An arginine on a helix is the most distinctive residue of this site: its tip carries a positive charge, while its long stem offers carbon that other side chains can lie against. It belongs to an NRDE family protein from Candidatus Bathyarchaeota archaeon, and the sequence shown may be one domain of it.

Target sequence: MCTLIVFYRLLEGFHVVAMHNRYARRGSFEEPPRVSKGRFKAYHPVDSSSKGTWVGFNEEGLFAAATDQHTGGPIHAYRSRGLLLLDILTGFSESSEAVDYVERELTKGYRRGNFIIADRKQAFHILKDERVEVTPIDPGVHVFTNLTLKGWVRTENVPEDLLKYVEMRRRRALELASQIEPKVVDRVIEELRRVASDHGEEPGRGSICYHGETGWYMSSSTIMAVAERLQNPLLSR

The binder is a 75-residue miniprotein.

Starting binder sequence: MPKLFKGRPYLKPAFRGGVVSILIWHNMNAPDLDDPEVDKLFDEILKNLDKMSEEELEKKVEEFNKLVEEKEKKR

Predicted starting complex, target first:
């Protein structure tokens, strides 16, 4: 379970500023941020079991993150989605090329999820459910949780309280994030840390900062600011 | 008043071409850390991200991560 907030191309100098609150089952462990090396150096926290990740960026300014899609689906997977994110972060500099790769990979029996891939020019949301749908992300404030509801998405196996609590978190996150003035990066980070700590009026499963006593709990909160770099000044005119 | 800062923070800067990206990871499995000295150094680093050389920033981040470890041991 997750709450992801993305400021895409709102802050001059930083094409992505993001917050990822990760909710895990008891007994899950994380490791501090590291650098993974491939075609590009990637910066990301670590899931101790898979050695994959759920959020990060690379030295070329590519951002990638994931959230679960809690609509059911297979419990056995070809491969960890966290390792797929590492492929993205270590292998690509252009979001469109990463999307093409992910679309091919997702035919191999991954668990359902949402993938967000962004570079300085364009960003995409990839929904993996019964089928795969890619949607461009416009500049603005975006919130991704555990239930992306498209017209074709089936929710008959989703508990009604889960539907309620995920929607409560999404609405609260969007409300708070939309109030942030996107001008100065240290202020935006400070405001996002406050959002990440929000318990709402009645602390519980609908809260951005969730402290469950059984089952799920907030395992980490990750905030990042990804700086722009001009590849060629003559082309940026 | 609710705490604005929970868990054990860790900073990871990435420096390329005169610009800085940063990742801030809060380990919520560790006991909460609410310490004015930690808060002050955190704010100092973020306010000066674009005013430090790569070497200066890496030193400040190492100092911060070390300070957090020290404060956790004394709890």

That arginine is Arg193 of the target. In the starting model it meets three binder side chains: Phe5, His26 and Phe42. Beside it, the binder's second strand (residues 19 to 26) pairs through its backbone with the target strand around Ser221 to Ala225, and the binder's Leu23 and Trp25 reach a nonpolar patch that includes the target's Pro33.

All structures and binding outcomes here are computed, not measured. Each round applies its substitutions to the current lead; a variant predicted to bind better becomes the new lead, and otherwise the lead stays.

## Round 1: Leu4Phe with Met28Leu

Can Leu4Phe and Met28Leu, both in binder loops, together be regarded as beneficial for engagement of the target?

Prediction: No, the pair is inconsequential. The current lead stays.

Leu28 keeps everything Met28 has: packing on the target's Met218, Ser219 and Ser220, and the backbone hydrogen bond with Ser219. At position 4, packing moves from Arg194 to Ser197, and a backbone hydrogen bond to Ser197 is lost. Both substitutions keep nonpolar side chains, which probably helps explain the small effect.

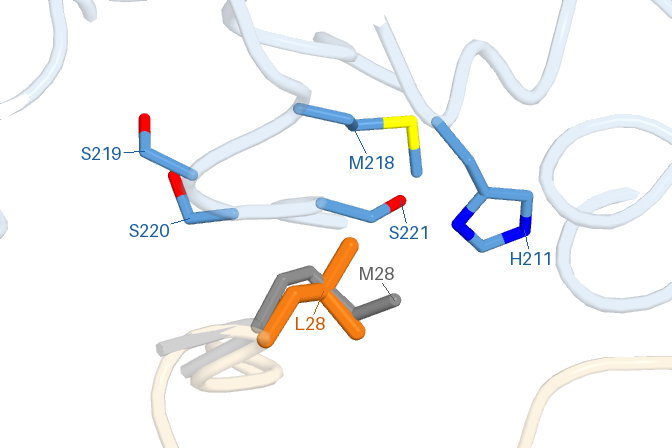
Met28Leu in close-up, with the old side chain in gray, the new one in orange and target residues, including Met218, Ser219 and Ser220, in blue. Throughout, dashed lines are the polar contacts of just the one model drawn; a bond that most other predictions lack is treated as absent in the text.

## Round 2: Leu4Phe

Does Leu4Phe, now alone, make this binder a weaker binder of the target?

Prediction: No, binding is unchanged. The lead stays.

Leu4 packs on the target's Arg194 and makes a backbone hydrogen bond to Ser197. Phe4 has only marginal contact with Arg193 and Ser197. The loss of contact carries no predicted penalty, so this loop position appears to tolerate a larger nonpolar side chain.

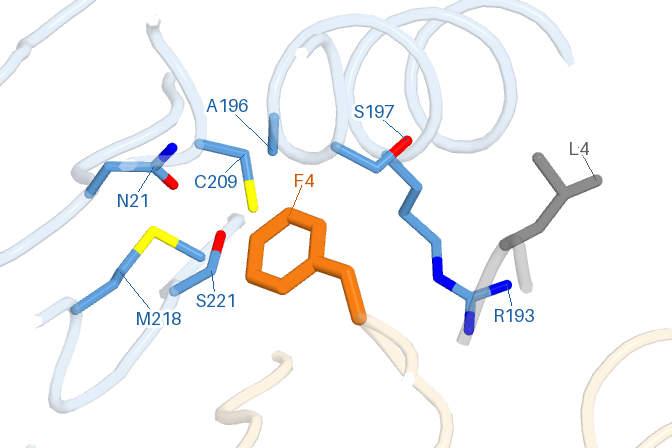
Leu4Phe in close-up, the old binder laid onto the new pose, with target residues including Arg193, Ala196 and Ser197.

## Round 3: Met28Asn with Phe42Asp

Would one anticipate the variant with Met28Asn, in a loop, and Phe42Asp, on the first helix, to bind the target less well than the current lead?

Prediction: Yes, weaker binding is anticipated. The lead stays.

Asn28 gains a side-chain hydrogen bond to the backbone of the target's Met218 but no longer packs on Ser220. Asp42 exchanges Phe42's packing on Arg193 for a salt bridge, and its negative charge also sits close to the target's Glu190. That repulsion may contribute, but the round cannot separate the two substitutions.

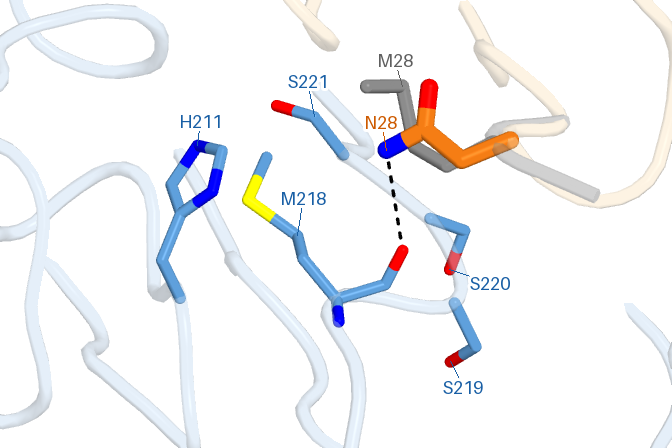
Met28Asn in close-up, with target residues including Met218, Ser219 and Ser220.

## Round 4: Ile24Met

Would Ile24Met, on the binder's second strand, make the binder better?

Prediction: Probably not; it looks worse. The lead stays.

Met24 keeps the backbone pairing with the target's Ile223 and the packing on Ile189, and adds packing on Ile223. Meanwhile His26 loses its hydrogen bond to Arg193 and its packing there. The longer side chain may disturb its surroundings, since its own contacts do not account for the drop.

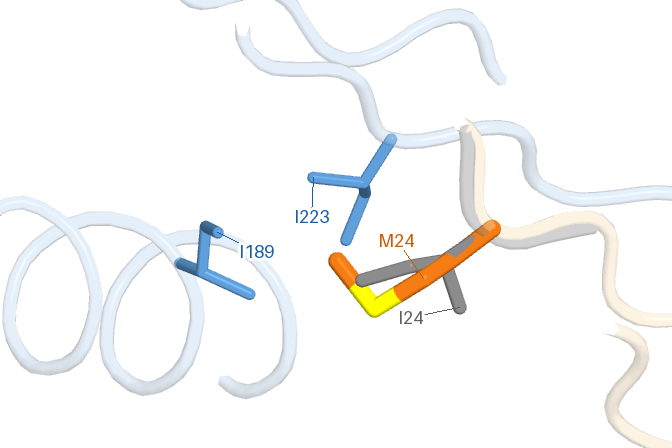
Ile24Met in close-up, with the target's Ile189 and Ile223.

## Round 5: Leu23Trp

Characterise the binding outcome of Leu23Trp, on the second strand.

Prediction: Strongly impaired binding. The lead stays.

Leu23 packs on the target's Pro33, His44, Phe57, Thr222 and Met224. Trp23 loses His44 but adds Tyr43, Pro45, Val55 and Gly56. Even so, the whole pose shifts, and Ala14 gives up its packing on Tyr43 and Phe57. The likely problem is size: more contact at this position comes at the expense of the overall fit.

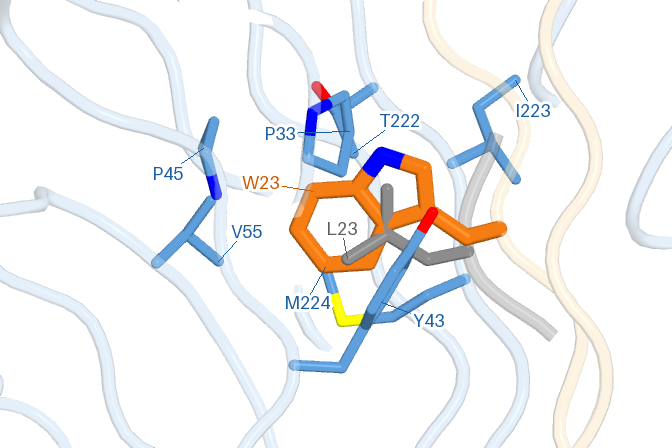
Leu23Trp in close-up, with target residues including Pro33, Tyr43, Pro45 and Met224.

## Round 6: His26Phe

Can His26Phe, on the second strand, be regarded as beneficial for engagement of the target?

Prediction: Yes, it is beneficial. The variant becomes the current lead.

His26 makes side-chain hydrogen bonds to the target's Arg193 and to the backbone of Ser221. Phe26 gives up both, yet still packs on these two residues and keeps the backbone pairing with Ser221. Phe5 gains a backbone hydrogen bond to Arg193, while Phe42 loses its packing there. A nonpolar aromatic ring seems to suit this spot better than a polar one.

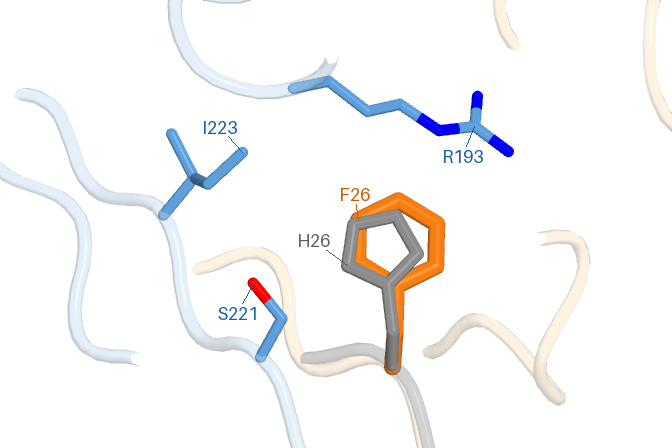
His26Phe in close-up, with the target's Arg193, Ser221 and Ile223.

## Round 7: Ile22Thr

Does Ile22Thr, on the second strand, make this binder a weaker binder of the target?

Prediction: Yes, weaker. The lead stays.

The backbone pairing with the target's Ala225 survives, and neither side chain at position 22 has a listed contact with the target. Elsewhere, Phe5 loses its packing on Met218. Thr is smaller and more polar than Ile, and either property could matter, but the contacts do not settle it.

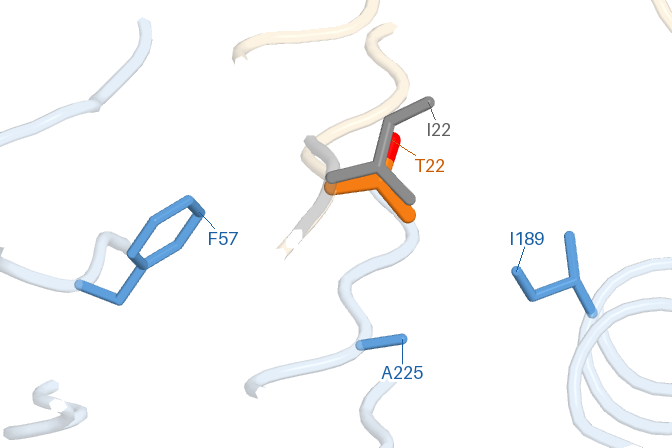
Ile22Thr in close-up, with the target's Phe57, Ile189 and Ala225.

## Round 8: Leu46His

Would one anticipate the Leu46His variant, altered on the first helix, to bind the target less well than the current lead?

Prediction: Yes, much weaker binding is anticipated. The lead stays.

Leu46 packs on the target's Ile189. His46 still does, and adds Asp186. Around it, however, Phe5 loses its packing on Arg193 and Ile24 loses its packing on Ile189. A polar ring is probably a poor replacement for a nonpolar side chain beside Ile189.

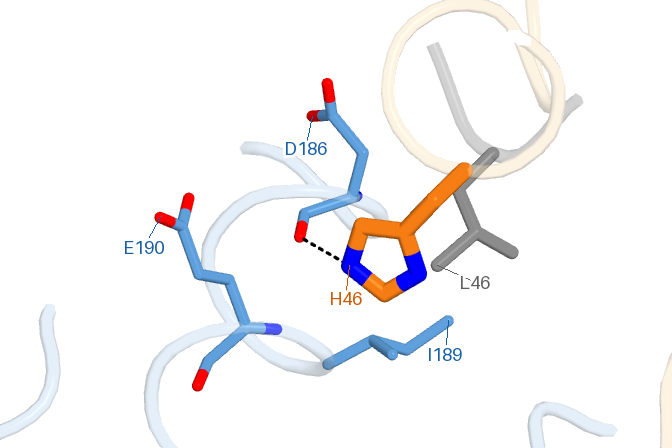
Leu46His in close-up, with the target's Asp186, Ile189 and Glu190.

## Round 9: Ile22Val

Would Ile22Val, on the second strand, make the binder better?

Prediction: Probably not; it looks worse. The lead stays.

The only listed contact, the backbone pairing with the target's Ala225, is the same before and after, so the contacts do not explain the drop. Val is nonpolar like Ile but slightly smaller. Thr is smaller than Ile too, so lost bulk is a plausible common cause.

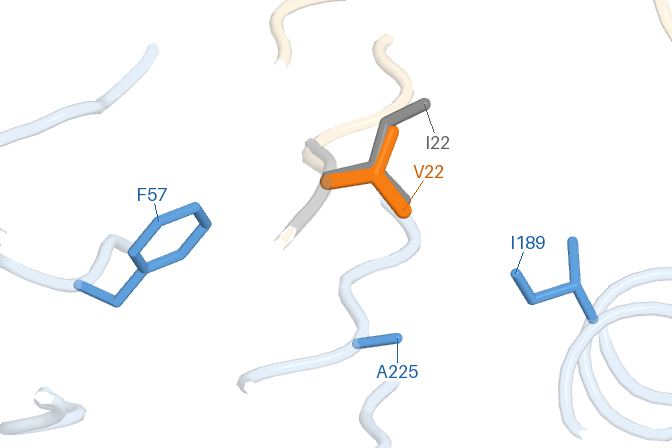
Ile22Val in close-up, with the target's Phe57, Ile189 and Ala225.

## Round 10: Leu23Lys

Characterise the binding outcome of Leu23Lys, on the second strand.

Prediction: Strongly impaired binding. The lead stays.

Leu23 sits among the target's Pro33, His44, Phe57, Thr222 and Met224. With Lys23 the model no longer gives a placement worth trusting, so no new contacts can be read. A positive charge is likely to be costly among these largely nonpolar neighbours.

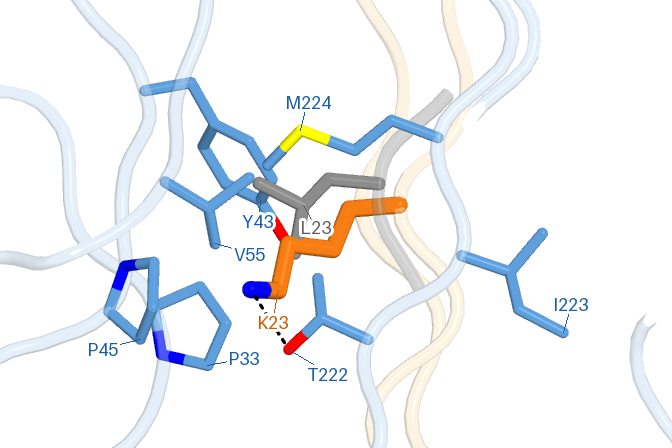
Leu23Lys in close-up, with target residues including Pro33, Tyr43, Thr222 and Met224.

## Round 11: Ser21Leu with Ile24Ala

Can Ser21Leu and Ile24Ala, both on the second strand, together be regarded as beneficial for engagement of the target?

Prediction: No, the pair is strongly detrimental. The lead stays.

Leu21 packs on the target's Phe57, Val226 and Ala227, but Ser21's side-chain hydrogen bond to the backbone of Ala227 is gone. Ala24 keeps the backbone pairing with Ile223 and loses the packing on Ile189. Phe5 also loses its backbone hydrogen bond to Arg193. Ala is probably too short to reach Ile189, but the share of each substitution is unknown.

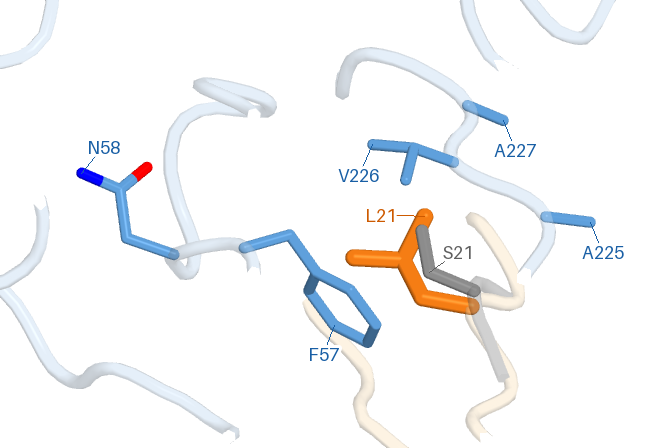
Ser21Leu in close-up, with target residues including Phe57, Val226 and Ala227.

## Round 12: Phe42Arg

Does Phe42Arg, on the first helix, make this binder a weaker binder of the target?

Prediction: Yes, weaker. The lead stays.

In the current lead, Phe42 only grazes the target's Arg193. Arg42 places a second positive charge near it, and the likely repulsion offers a simple reason for the drop. Ile24 also loses its packing on Ile189.

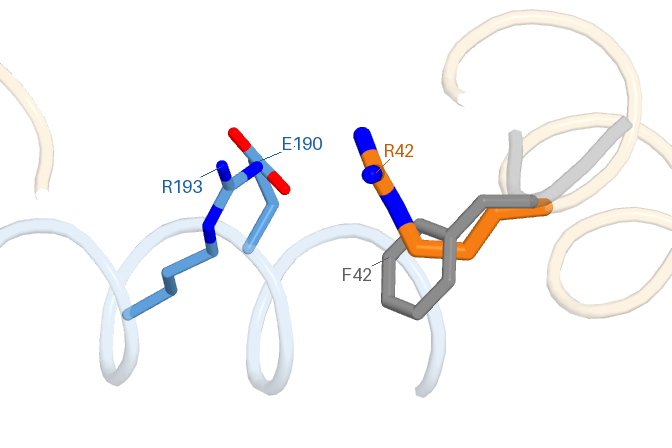
Phe42Arg in close-up, with the target's Glu190 and Arg193.

## Round 13: Asn29Asp

Would one anticipate the Asn29Asp variant, altered in a loop, to bind the target less well than the current lead?

Prediction: No; better binding is anticipated. The variant becomes the current lead.

Asn29 packs on the target's Tyr217 and hydrogen-bonds to it. Asp29 keeps the packing, but the hydrogen bond is absent from this model, and Leu23 loses its packing on Phe57. The contacts therefore do not explain the gain.

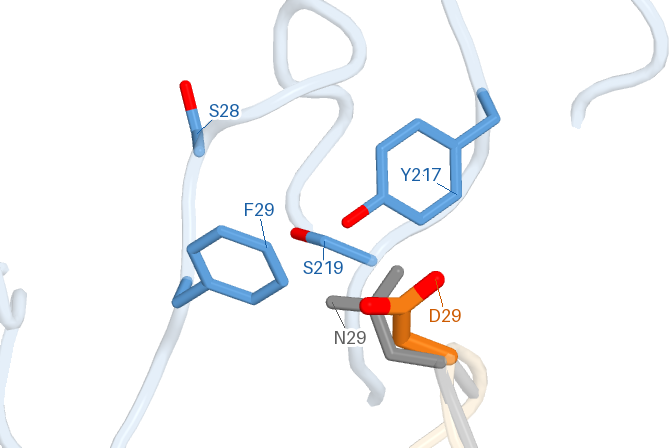
Asn29Asp in close-up, with the target's Ser28, Phe29, Tyr217 and Ser219.

## Round 14: Met1Ile

Would Met1Ile, at the start of the binder chain, make the binder better?

Prediction: Probably not; it looks unchanged. The lead stays.

Met1 packs on the target's Arg194, whereas Ile1 has only a faint contact with it. Leu23 regains its packing on Phe57. The contact at position 1 seems to contribute little.

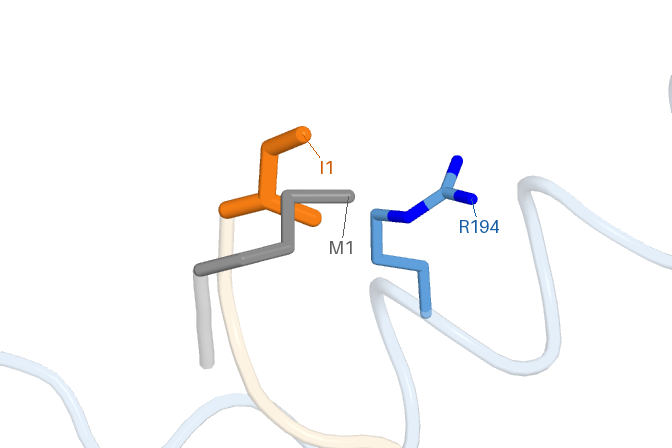
Met1Ile in close-up, with the target's Arg194.

## Round 15: Leu4Ile

Characterise the binding outcome of Leu4Ile, in the first loop.

Prediction: Unchanged binding. The lead stays.

Leu4 now packs on both Arg193 and Arg194 of the target; Ile4 keeps only Arg193. The two side chains are equally large and equally nonpolar, which probably explains why the swap matters so little.

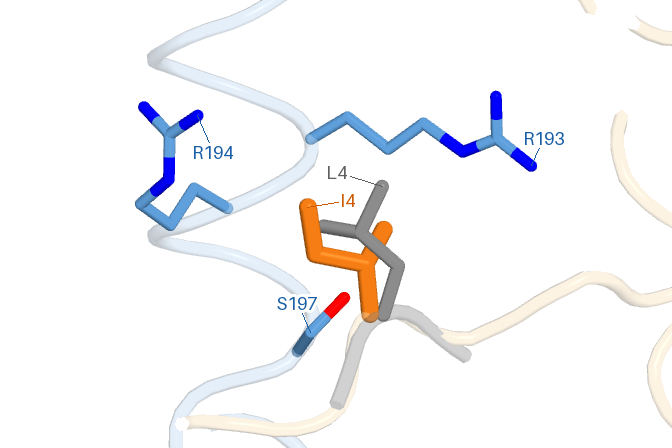
Leu4Ile in close-up, with the target's Arg193, Arg194 and Ser197.

## Round 16: Trp25Tyr with Lys47Ile

Can Trp25Tyr, on the second strand, and Lys47Ile, on the first helix, together be regarded as beneficial for engagement of the target?

Prediction: Yes, the pair is beneficial. The variant becomes the current lead.

Tyr25 keeps the hydrogen bond to the target's Glu30 and the packing on Pro32, Pro33, Pro45 and Ser220, giving up only the packing on Glu30 and Glu31. Ile47 packs on Asp186, which Lys47 hardly meets. Asp29 now hydrogen-bonds to Tyr217. Tyr is still aromatic, which probably preserves the proline contacts, but the gain cannot be assigned to either substitution.

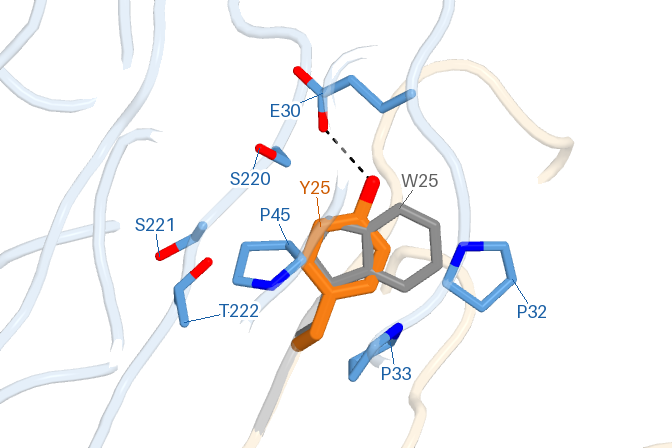
Trp25Tyr in close-up, with target residues including Glu30, Pro32, Pro33 and Pro45.

## Round 17: Leu4Ala

Does Leu4Ala, in the first loop, make this binder a weaker binder of the target?

Prediction: Yes, weaker. The lead stays.

Leu4 packs on the target's Arg193 and Arg194. Ala4 loses both and has just a slight contact with Ser197, while Phe5 loses its packing on Arg193. Ala is probably too small here, where Phe and Ile are tolerated.

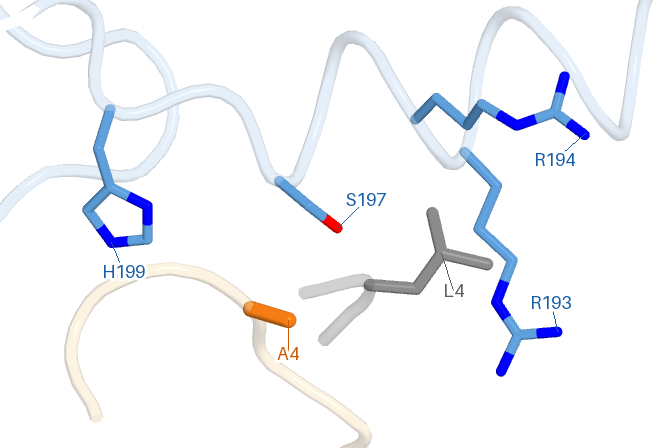
Leu4Ala in close-up, with the target's Arg193, Arg194, Ser197 and His199.

## Round 18: Ala14Leu

Would one anticipate the Ala14Leu variant, altered on the first strand, to bind the target less well than the current lead?

Prediction: No, comparable binding is anticipated. The lead stays.

Leu14 keeps Ala14's packing on the target's Tyr43 and Phe57 and adds Glu59. The extra contact brings no predicted gain, perhaps because a nonpolar side chain profits little from a charged neighbour.

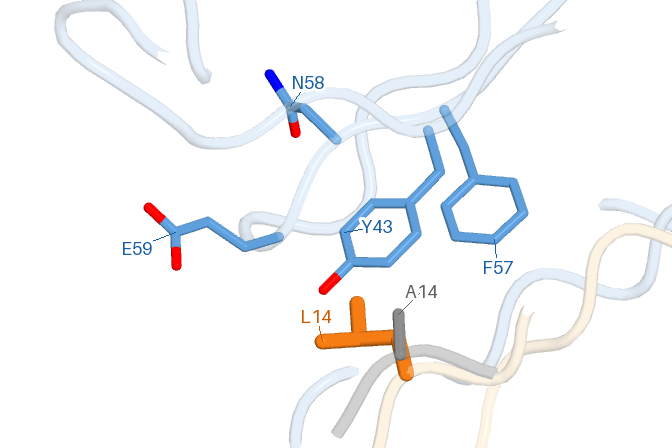
Ala14Leu in close-up, with the target's Tyr43, Phe57, Asn58 and Glu59.

## The overall best

The best design is the lead from round 16, carrying His26Phe, Asn29Asp, Trp25Tyr and Lys47Ile. It is predicted to bind far better than the starting binder, with a confidently modelled interface.

Final binder sequence: MPKLFKGRPYLKPAFRGGVVSILIYFNMDAPDLDDPEVDKLFDEILINLDKMSEEELEKKVEEFNKLVEEKEKKR

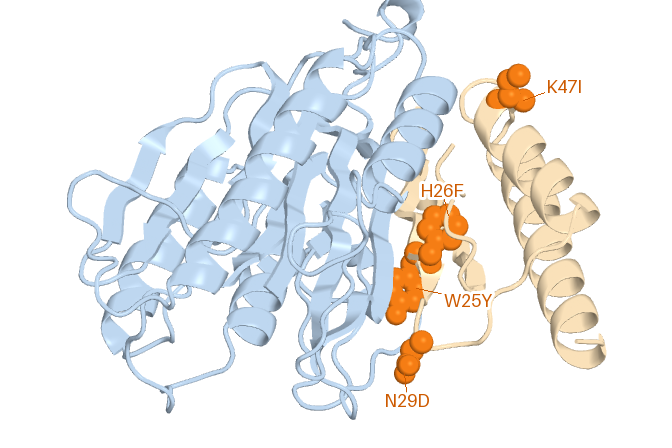
The whole final complex, with the target in pale blue, the binder in pale orange and the side chains that differ from the start as orange spheres.

## What this target wants from a binder

The predictions favor a binder strand whose backbone pairs with the target's Ser221, Ile223 and Ala225, but pairing alone is not enough: several weaker variants keep it. Side chains on that strand matter as well. Position 23 needs a mid-sized nonpolar residue; Leu suits it, while Trp and Lys are both predicted to be far worse. Position 22 favors Ile over Val or Thr, for reasons the contacts leave open. Position 24 favors Ile over Met; Ala also looks poor there, though it was tried only alongside Ser21Leu.

Near Arg193, an aromatic, nonpolar Phe at position 26 is favored over His. Position 4 accepts Leu, Ile or Phe, but not Ala. Position 42 is best left as Phe: Arg is predicted to weaken binding, and Asp does so in combination with Met28Asn. Leu at position 46 suits Ile189 much better than His.

Tyr at position 25 serves the proline patch and Glu30, and Ile at position 47 meets Asp186, though their separate merits are untested. Asp at position 29, facing Tyr217, is favored without a clear reason. Positions 1 and 14 leave some freedom.

The things to avoid are charge at positions 23 and 42, excess bulk at position 23, and too small a side chain at position 4. Counting contacts is not a safe guide: some variants gain them and are still predicted to bind worse.